Side-chain substitutions in a nanobody against a CENP-V/GFA domain-containing protein

The target is a CENP-V/GFA domain-containing protein, represented by this sequence: MTFPQAFLGSCLCGAVIYQINSRPKALSHCHCSQCRKSHGAAFASYGSVPSADLQLLQGADDIKAYRSSEEVLRQFCSHCGSSLFWSRRQGEFADWISIALGTLDTPFTSDKQKHVEVLSKASWYDIQDHWPQRQSSSIE

The binder is a nanobody, numbered sequentially along its chain, and starts as: QLQLVESGGGLVQAGGSLRLSCTASGSVYLFGWFRQGPGKEREFVAVIVVSTDRTYYVDSVKGRFTISRDNAKNTLYLQMNSLKSEDTAVYYCAARQLGGSGYMYWGKGTRVTVSS

Predicted complex (target, then binder):
Amino acid sequence: MTFPQAFLGSCLCGAVIYQINSRPKALSHCHCSQCRKSHGAAFASYGSVPSADLQLLQGADDIKAYRSSEEVLRQFCSHCGSSLFWSRRQGEFADWISIALGTLDTPFTSDKQKHVEVLSKASWYDIQDHWPQRQSSSIE
Amino acid sequence: QLQLVESGGGLVQAGGSLRLSCTASGSVYLFGWFRQGPGKEREFVAVIVVSTDRTYYVDSVKGRFTISRDNAKNTLYLQMNSLKSEDTAVYYCAARQLGGSGYMYWGKGTRVTVSS
């Protein structure tokens, strides 16, 4: 018998605290220019859960959202800037939310990851792991 | 430099109760309990959001475990009732320090063994 898992996360300043009630799936390291700019990094690491499994424990009013395209909403802490969530407006995956994995407080490991949008990879960074690389992300 | 010191673990029969304590050396804004069972990853158990005093639990312990704190003593408690063999684990106190580095600080853990 195994216990259900839950994962705790928060932004840098602590204003936003959240809980996810399932294990993040479809772990991806996204090298697209929007991810690089929004995180100030070579890539952004996300894992996805059904939206119903995300529960905000604190700070719903401290989350700002930026619509970076017609389909994509990027949520972040209004106080410290931590990127928190990524989601689609419509479509078959509108019921899922992607968690910026760097904000997890609960230890988390995965044996299945991938790099996506590698055609937009930062010129100063070389991927050194053996995870699969895709030139574009799967839509869903 | 936040220090967390747990106590209260031990051997208990199934159906029994234990109370864990954790004292923090500084101010925290998130204060909670995690556990790691044999051969398993460390998992979330319960947390208090200090600013609201609201408590949250993993589903498997709801109704059996109660998290609370004593602000004057800077101490977190976990009252564990109706213990099951599945609750056997090392229990870790964890906290985010107010005004700190953003790290989750961890205690050394206290062992709870539930025997049939």
């Amino acid at each position: 018998m195994t216990f259900p898992q839950a994962f705790l996360g928060s932004c840098l300043c602590g204003a936003v605290i959240y809980q996810i009630n399932s294990r993040p799936k479809a772990l991806s390291h996204c090298h697209c220019s929007q991810c690089r700019k929004s995180h100030g990094a070579a890539f952004a690491s996300y894992g996805s859960v059904p939206s119903a499994d995300l529960q905000l424990l604190q700070g719903a009013d401290d989350i700002k959202a930026y619509r970076s395209s017609e389909e994509v909403l990027r949520q972040f802490c209004s106080h410290c800037g931590s990127s928190l969530f990524w989601s689609r407006r419509q479509g078959e995956f509108a019921d899922w939310i992607s968690i910026a994995l760097g904000t997890l407080d609960t230890p988390f490991t995965s044996d299945k990851q991938k790099h996506v949008e590698v055609l937009s990879k930062a010129s100063w960074y070389d991927i050194q792991d053996h995870w699969p690389q895709r030139q574009s992300s799967s839509i869903e | 430099q936040l220090q967390l010191v747990e106590s209260g673990g031990g051997l208990v029969q199934a159906g029994g109760s234990l109370r864990l304590s954790c004292t923090a050396s500084g101010s925290v804004y998130l204060f909670g309990w995690f556990r790691q069972g044999p051969g398993k990853e460390r998992e979330f158990v319960a947390v208090i959001v200090v600013s609201t005093d609201r408590t949250y639990y993993v589903d498997s312990v709801k109704g059996r475990f109660t998290i609370s704190r004593d602000n004057a003593k800077n101490t977190l408690y976990l009252q564990m009732n109706s213990l099951k063999s599945e609750d056997t684990a090392v229990y870790y106190c964890a906290a985010r320090q107010l005004g700190g580095s953003g790290y989750m600080y961890w205690g050394k853990g206290t062992r709870v063994t539930v025997s049939s």

All structures and binding changes described here are computed predictions, not experimental observations.

The binder's Val47 rests against the target's Leu8. How does the V47Y mutant fare compared with the starting sequence? It is predicted to fare far worse, and no reliable binding arrangement emerges. Tyrosine is probably too bulky for a spot where compact valine meets leucine. The starting design remains the parent sequence, the best so far, on which the next mutant is built.

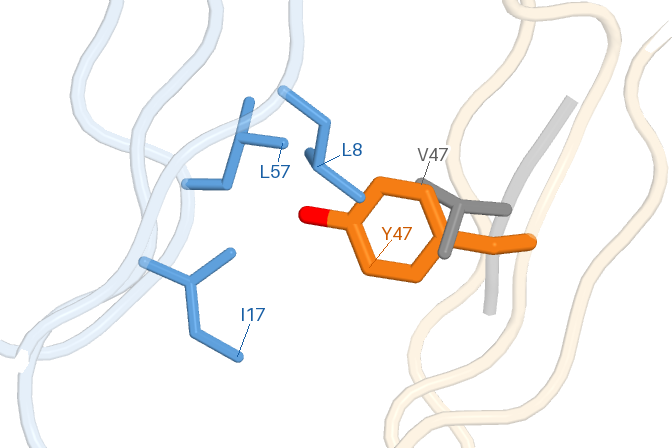
V47Y is shown with the old side chain in gray, the new one in orange, and the target's Leu8, Ile17 and Leu57 in blue. Only one of the repeated predictions is pictured each time, with dashes for its possible hydrogen bonds; a bond that most other predictions lack is treated as absent in the text.

Ser51 of the binder forms a hydrogen bond with the target's Gln58. Does S51R give the target a stronger partner than the parent sequence? No, the prediction is for a roughly equivalent one. Arginine lies against Gln58 without the hydrogen bond, so one kind of contact may be compensating for the other. Ser51 stays.

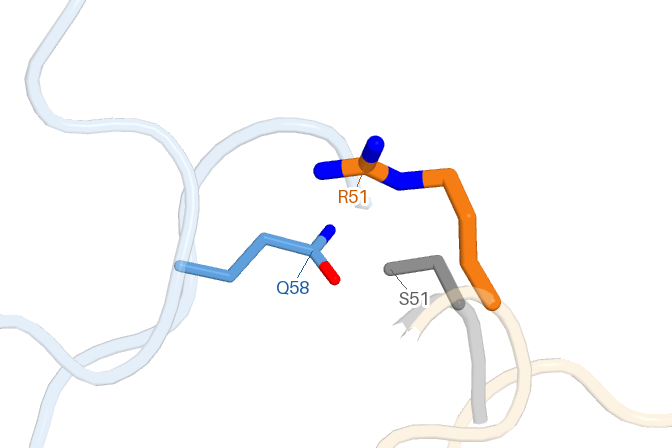
S51R is shown beside the target's Gln58.

The binder's Arg96 hydrogen-bonds to the target's Ser10 and the backbone of its Cys11 and Leu12, and forms a salt bridge with its Asp105. Does R96Y make the nanobody a weaker binder? Yes, it is predicted to be far weaker, with no dependable placement on the target. Tyrosine lacks arginine's positive charge and its several hydrogen-bond donors, so it probably cannot sustain this network.

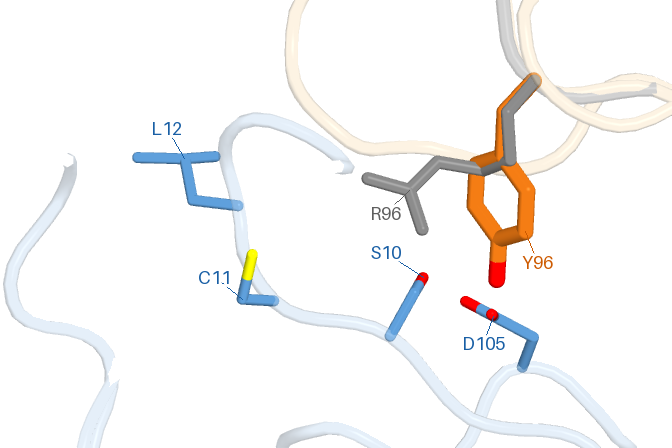
R96Y is overlaid on the parent's pose, with the target's Ser10, Cys11, Leu12 and Asp105.

R96F replaces the same binder arginine, which links the target's Ser10, Cys11, Leu12 and Asp105. If this were the only difference from the parent sequence, would binding remain the same? No, computed binding drops sharply, and the mutant's position on the target is uncertain. Phenylalanine's side chain has neither a charge nor a hydrogen-bond donor, and the two aromatic mutants suggest that bulk cannot replace polar bonding here. Arg96 is retained.

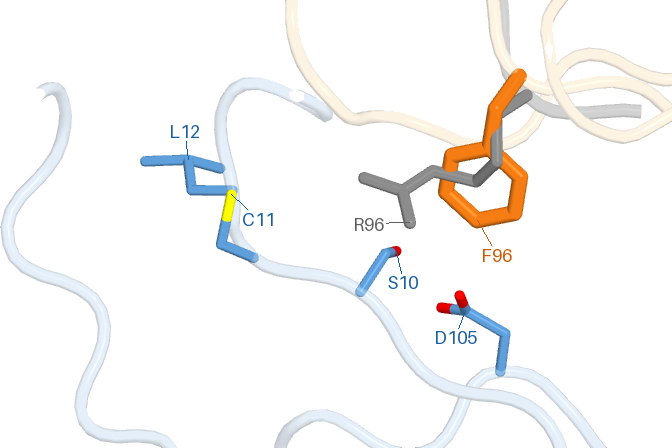
R96F is shown with the target's Ser10, Cys11, Leu12 and Asp105.

Ser101 of the binder only grazes the target's Leu12. Is S101G better, worse or a tie? Better, by prediction, and this mutant becomes the parent sequence. Glycine makes just as little contact with Leu12, so the contacts do not explain the gain. Having no side chain, it may let the binder's loop adopt a backbone shape that is less comfortable for serine.

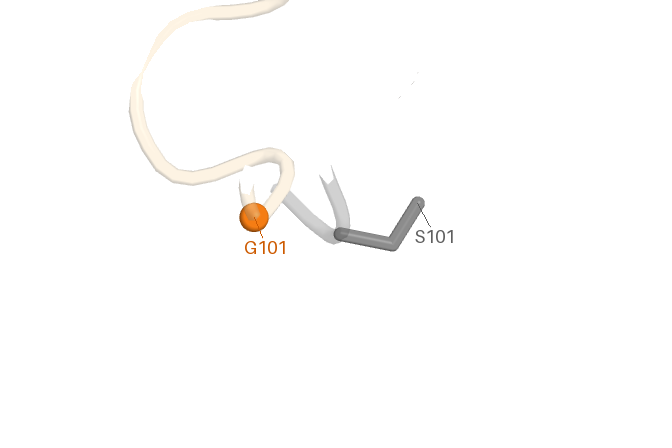
S101G is shown with no target residue close enough to be drawn.

The binder's Phe31 has no consistent contact with the target. Does F31W weaken or strengthen binding? Neither, as modelled binding holds about steady. Tryptophan also finds no lasting partner, while the binder's Tyr29 loses its contact with the target's Ile17. The larger ring seems to be tolerated without adding anything, and Phe31 stays.

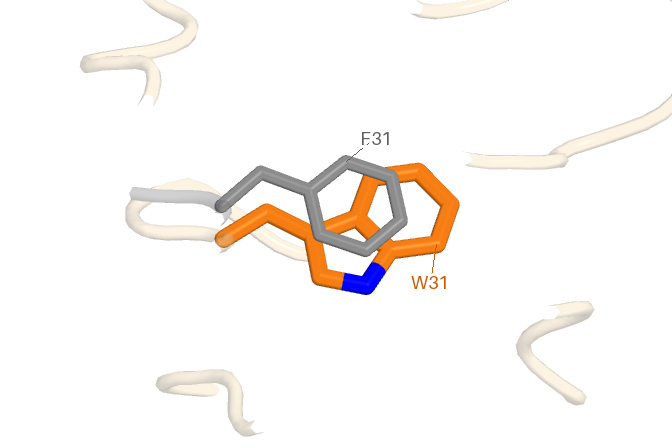
F31W is shown with no target residue near enough to include.

Tyr56 of the binder lies against the target's Gln55 and Leu57. How does Y56R fare against the parent sequence? It is predicted to fare much worse, and yields no trustworthy model of the complex. A flat ring probably covers this stretch of target strand in a way that a flexible, charged side chain cannot. The tyrosine is kept.

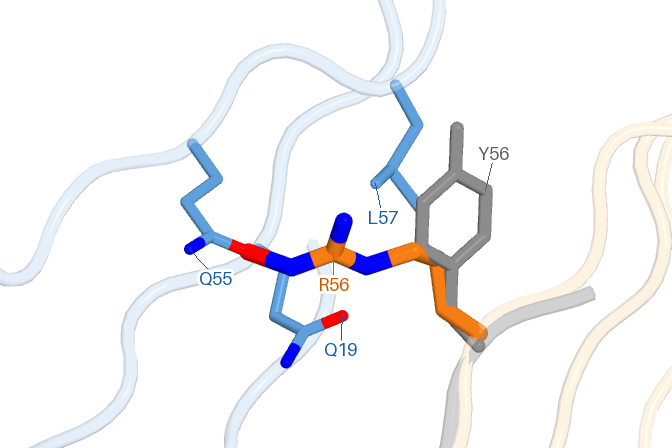
Y56R is shown with the target's Gln19, Gln55 and Leu57.

V47E changes the binder valine that sits against the target's Leu8. Does it give the target a stronger partner? No, it is expected to give a far weaker one, whose contacts cannot be assigned with confidence. Holding a negative charge against leucine would mean shedding water without gaining a polar partner, a likely reason for the loss. Val47 stays.

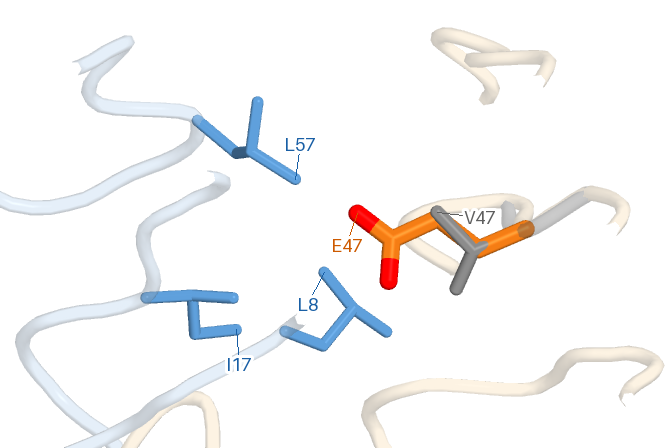
V47E is overlaid on the parent's pose, with the target's Leu8, Ile17 and Leu57.

The binder's Gly102 makes only marginal contact with the target's Leu12. Does G102M make this a weaker binder? Yes, predicted binding is far weaker, and no convincing bound position is found. There may be no room for methionine beside Leu12, or the loop may need glycine's backbone freedom. Gly102 remains in the parent sequence.

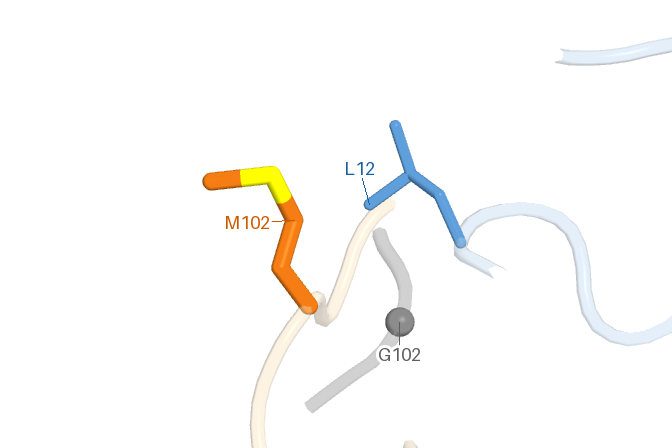
G102M is shown beside the target's Leu12.

V47Y is now made in the parent sequence that carries S101G, where the binder's Val47 still meets the target's Leu8. With that as the only difference, would binding remain the same? No, it is predicted to fall steeply, again without a reliable arrangement of the two proteins. The loop substitution apparently does nothing to make room for tyrosine, and valine is kept.

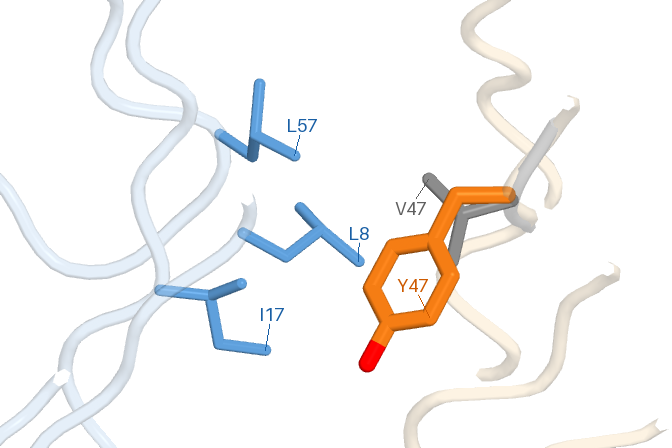
V47Y is overlaid on the parent's pose, with the target's Leu8, Ile17 and Leu57.

Met104 of the binder leans on the target's Asp105. Does M104F count as better, worse or a tie? Worse, according to the prediction. Phenylalanine still contacts Asp105, so the difference may lie in the quality of the fit: a flexible methionine could settle beside the aspartate more easily than a rigid ring. Met104 stays.

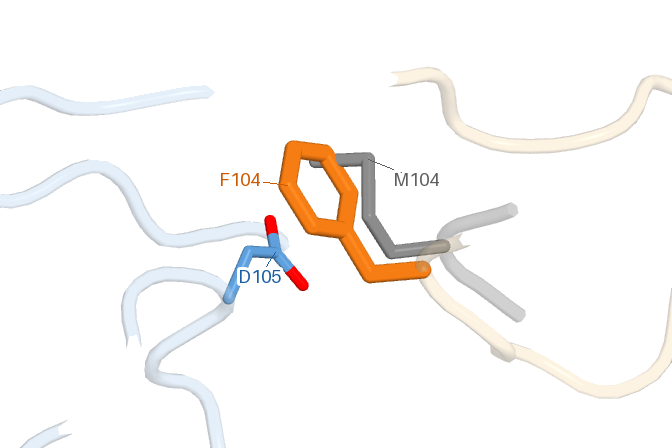
M104F is shown beside the target's Asp105.

The binder's Arg54 has no regular partner on the target. Does R54K weaken or strengthen binding? It strengthens predicted binding, and joins S101G in the parent sequence. Lysine keeps the positive charge on a smaller end group and likewise makes no persistent contact, so the contacts leave this gain unexplained.

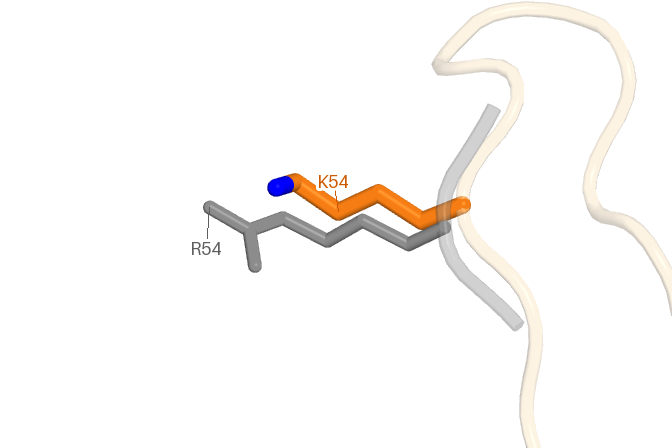
R54K is shown with no target residue close enough to be drawn.

G101S returns serine to the binder position where glycine brushes the target's Leu12. How does this mutant compare with the parent sequence? It is predicted to fare worse. Serine is still at the very edge of contact with Leu12, and elsewhere the binder's Ser51 loses its hydrogen bond to the target's Gln58. The preference for glycine thus holds with Lys54 present, possibly because the loop's shape affects how the whole nanobody sits.

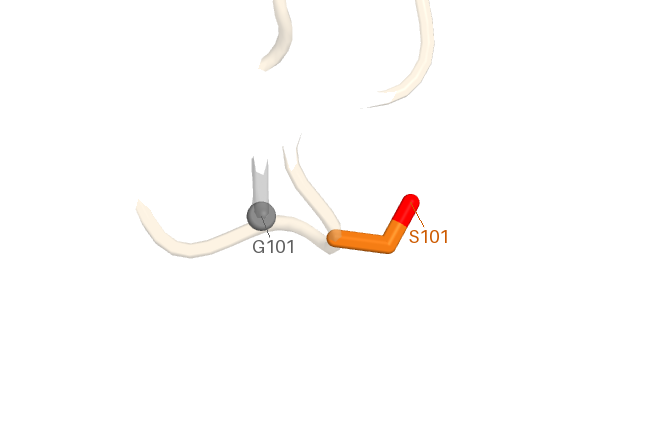
G101S is shown with no target residue near enough to include.

G101T puts threonine in place of that binder glycine, just within reach of the target's Leu12. Does the target gain a stronger partner? No, the modelled partner is weaker. Threonine adds no substantial contact with Leu12, and its branched side chain restricts the backbone, which fits the idea that this loop benefits from glycine's freedom.

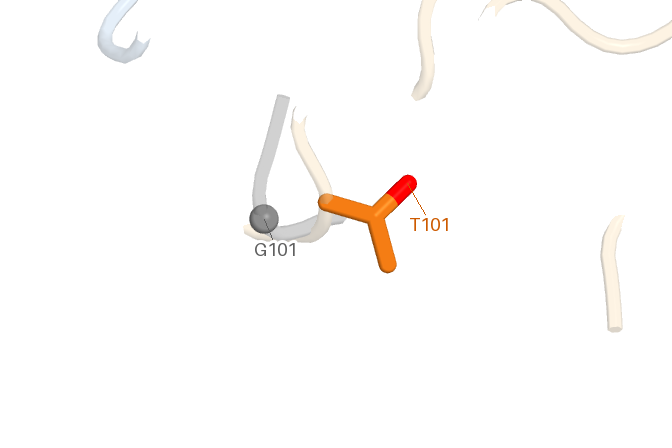
G101T is shown with no target residue close enough to appear.

G101W exchanges the binder's Gly101, with its faint contact to the target's Leu12, for tryptophan. Is the nanobody a weaker binder as a result? Yes, far weaker in the prediction. Even this large ring only skims Leu12, so it probably burdens the loop while burying little target surface. Gly101 is kept over serine, threonine and tryptophan.

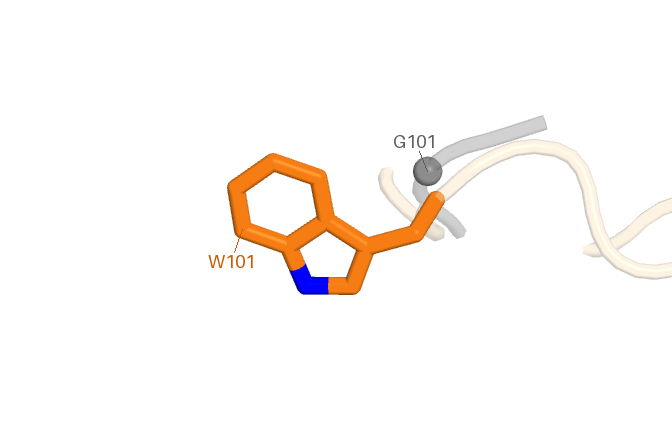
G101W is shown with no target residue close enough to be drawn.

The binder's Tyr29 rests on the target's Gly14 and Ile17. If Y29F were the only change, would binding stay the same? No, it is predicted to increase, and the substitution is carried forward. Phenylalanine keeps the contact with Gly14 but not Ile17. Elsewhere, the backbone of the binder's Tyr57 gains a hydrogen bond to the target's Gln19, while the binder's Arg96 loses its salt bridge to the target's Asp105. Removing the hydroxyl may let the nanobody settle a little differently, though these mixed changes point to no single cause.

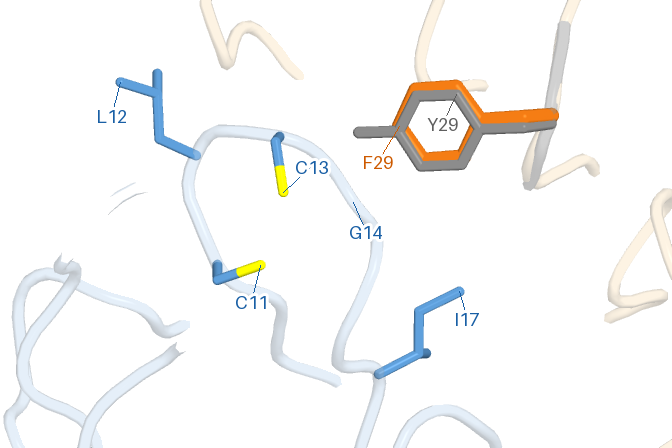
Y29F is shown with the target's Cys11, Leu12, Cys13, Gly14 and Ile17.

Tyr103 of the binder makes no sustained contact with the target. Is Y103E better, worse or a tie? It is predicted to be roughly a tie. Glutamate does not engage the target either, but other contacts shift. The binder's Glu86 meets the target's Phe3, and its Arg96 regains the salt bridge to the target's Asp105. Meanwhile, the binder's Leu30 and Phe44 lose contact with the target's Leu8 and Gln19, respectively, and its Glu41 loses a hydrogen bond to the backbone of the target's Thr109. These changes may offset one another, and Tyr103 stays.

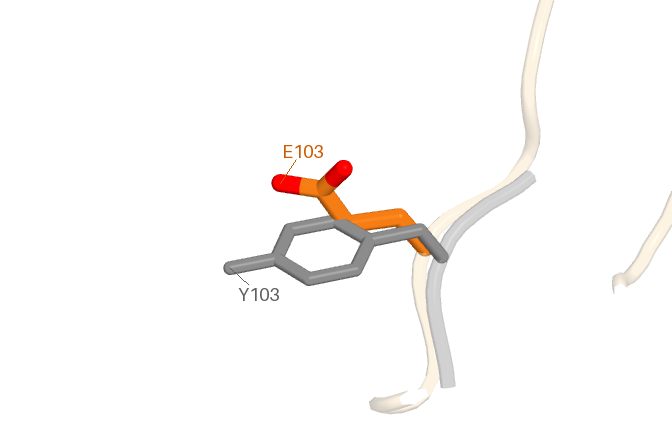
Y103E is shown with no target residue near enough to include.

The best design in the series is Y29F+R54K+S101G, which is predicted to bind far better than the start and has a confidently modelled interface. Its sequence is: QLQLVESGGGLVQAGGSLRLSCTASGSVFLFGWFRQGPGKEREFVAVIVVSTDKTYYVDSVKGRFTISRDNAKNTLYLQMNSLKSEDTAVYYCAARQLGGGGYMYWGKGTRVTVSS

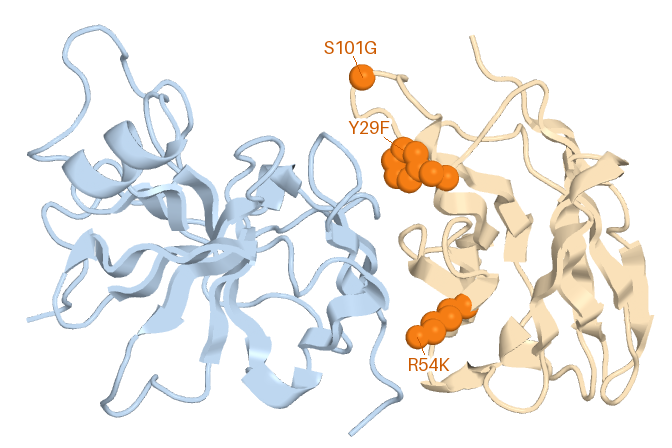
The whole final complex is shown with the target in pale blue, the binder in pale orange, and the side chains that differ from the start as orange spheres.

What does this target want from a binder? The predictions favor a largely hydrophobic face laid across its strands. The binder's Leu30, Phe34, Phe44 and Val47 gather around the target's Leu8, while its Leu30 and Val49 cover the target's Ile17. Binder position 47 does best with compact, nonpolar valine, and position 56 favors tyrosine over arginine against the target's Leu57. Against the target's loops, phenylalanine is preferred to tyrosine at binder position 29, beside Gly14, and methionine to phenylalanine at position 104, beside Asp105.

Among polar contacts, the predictions favor keeping the binder's Arg96, whose hydrogen bonds to the target's Ser10, Cys11 and Leu12 persist in the best design even without its salt bridge. The binder's Glu41 also pairs with the target's Arg23 and Thr109, although no mutant tests its contribution. Residues with little or no contact matter too: glycine is favored at binder positions 101 and 102, and lysine over arginine at 54. Positions 31, 51 and 103 each tolerate the one substitution tried.

The predictions weigh most heavily against a large ring or a negative charge at binder position 47, an aromatic residue at 96, arginine at 56, and bulky side chains at 101 or 102.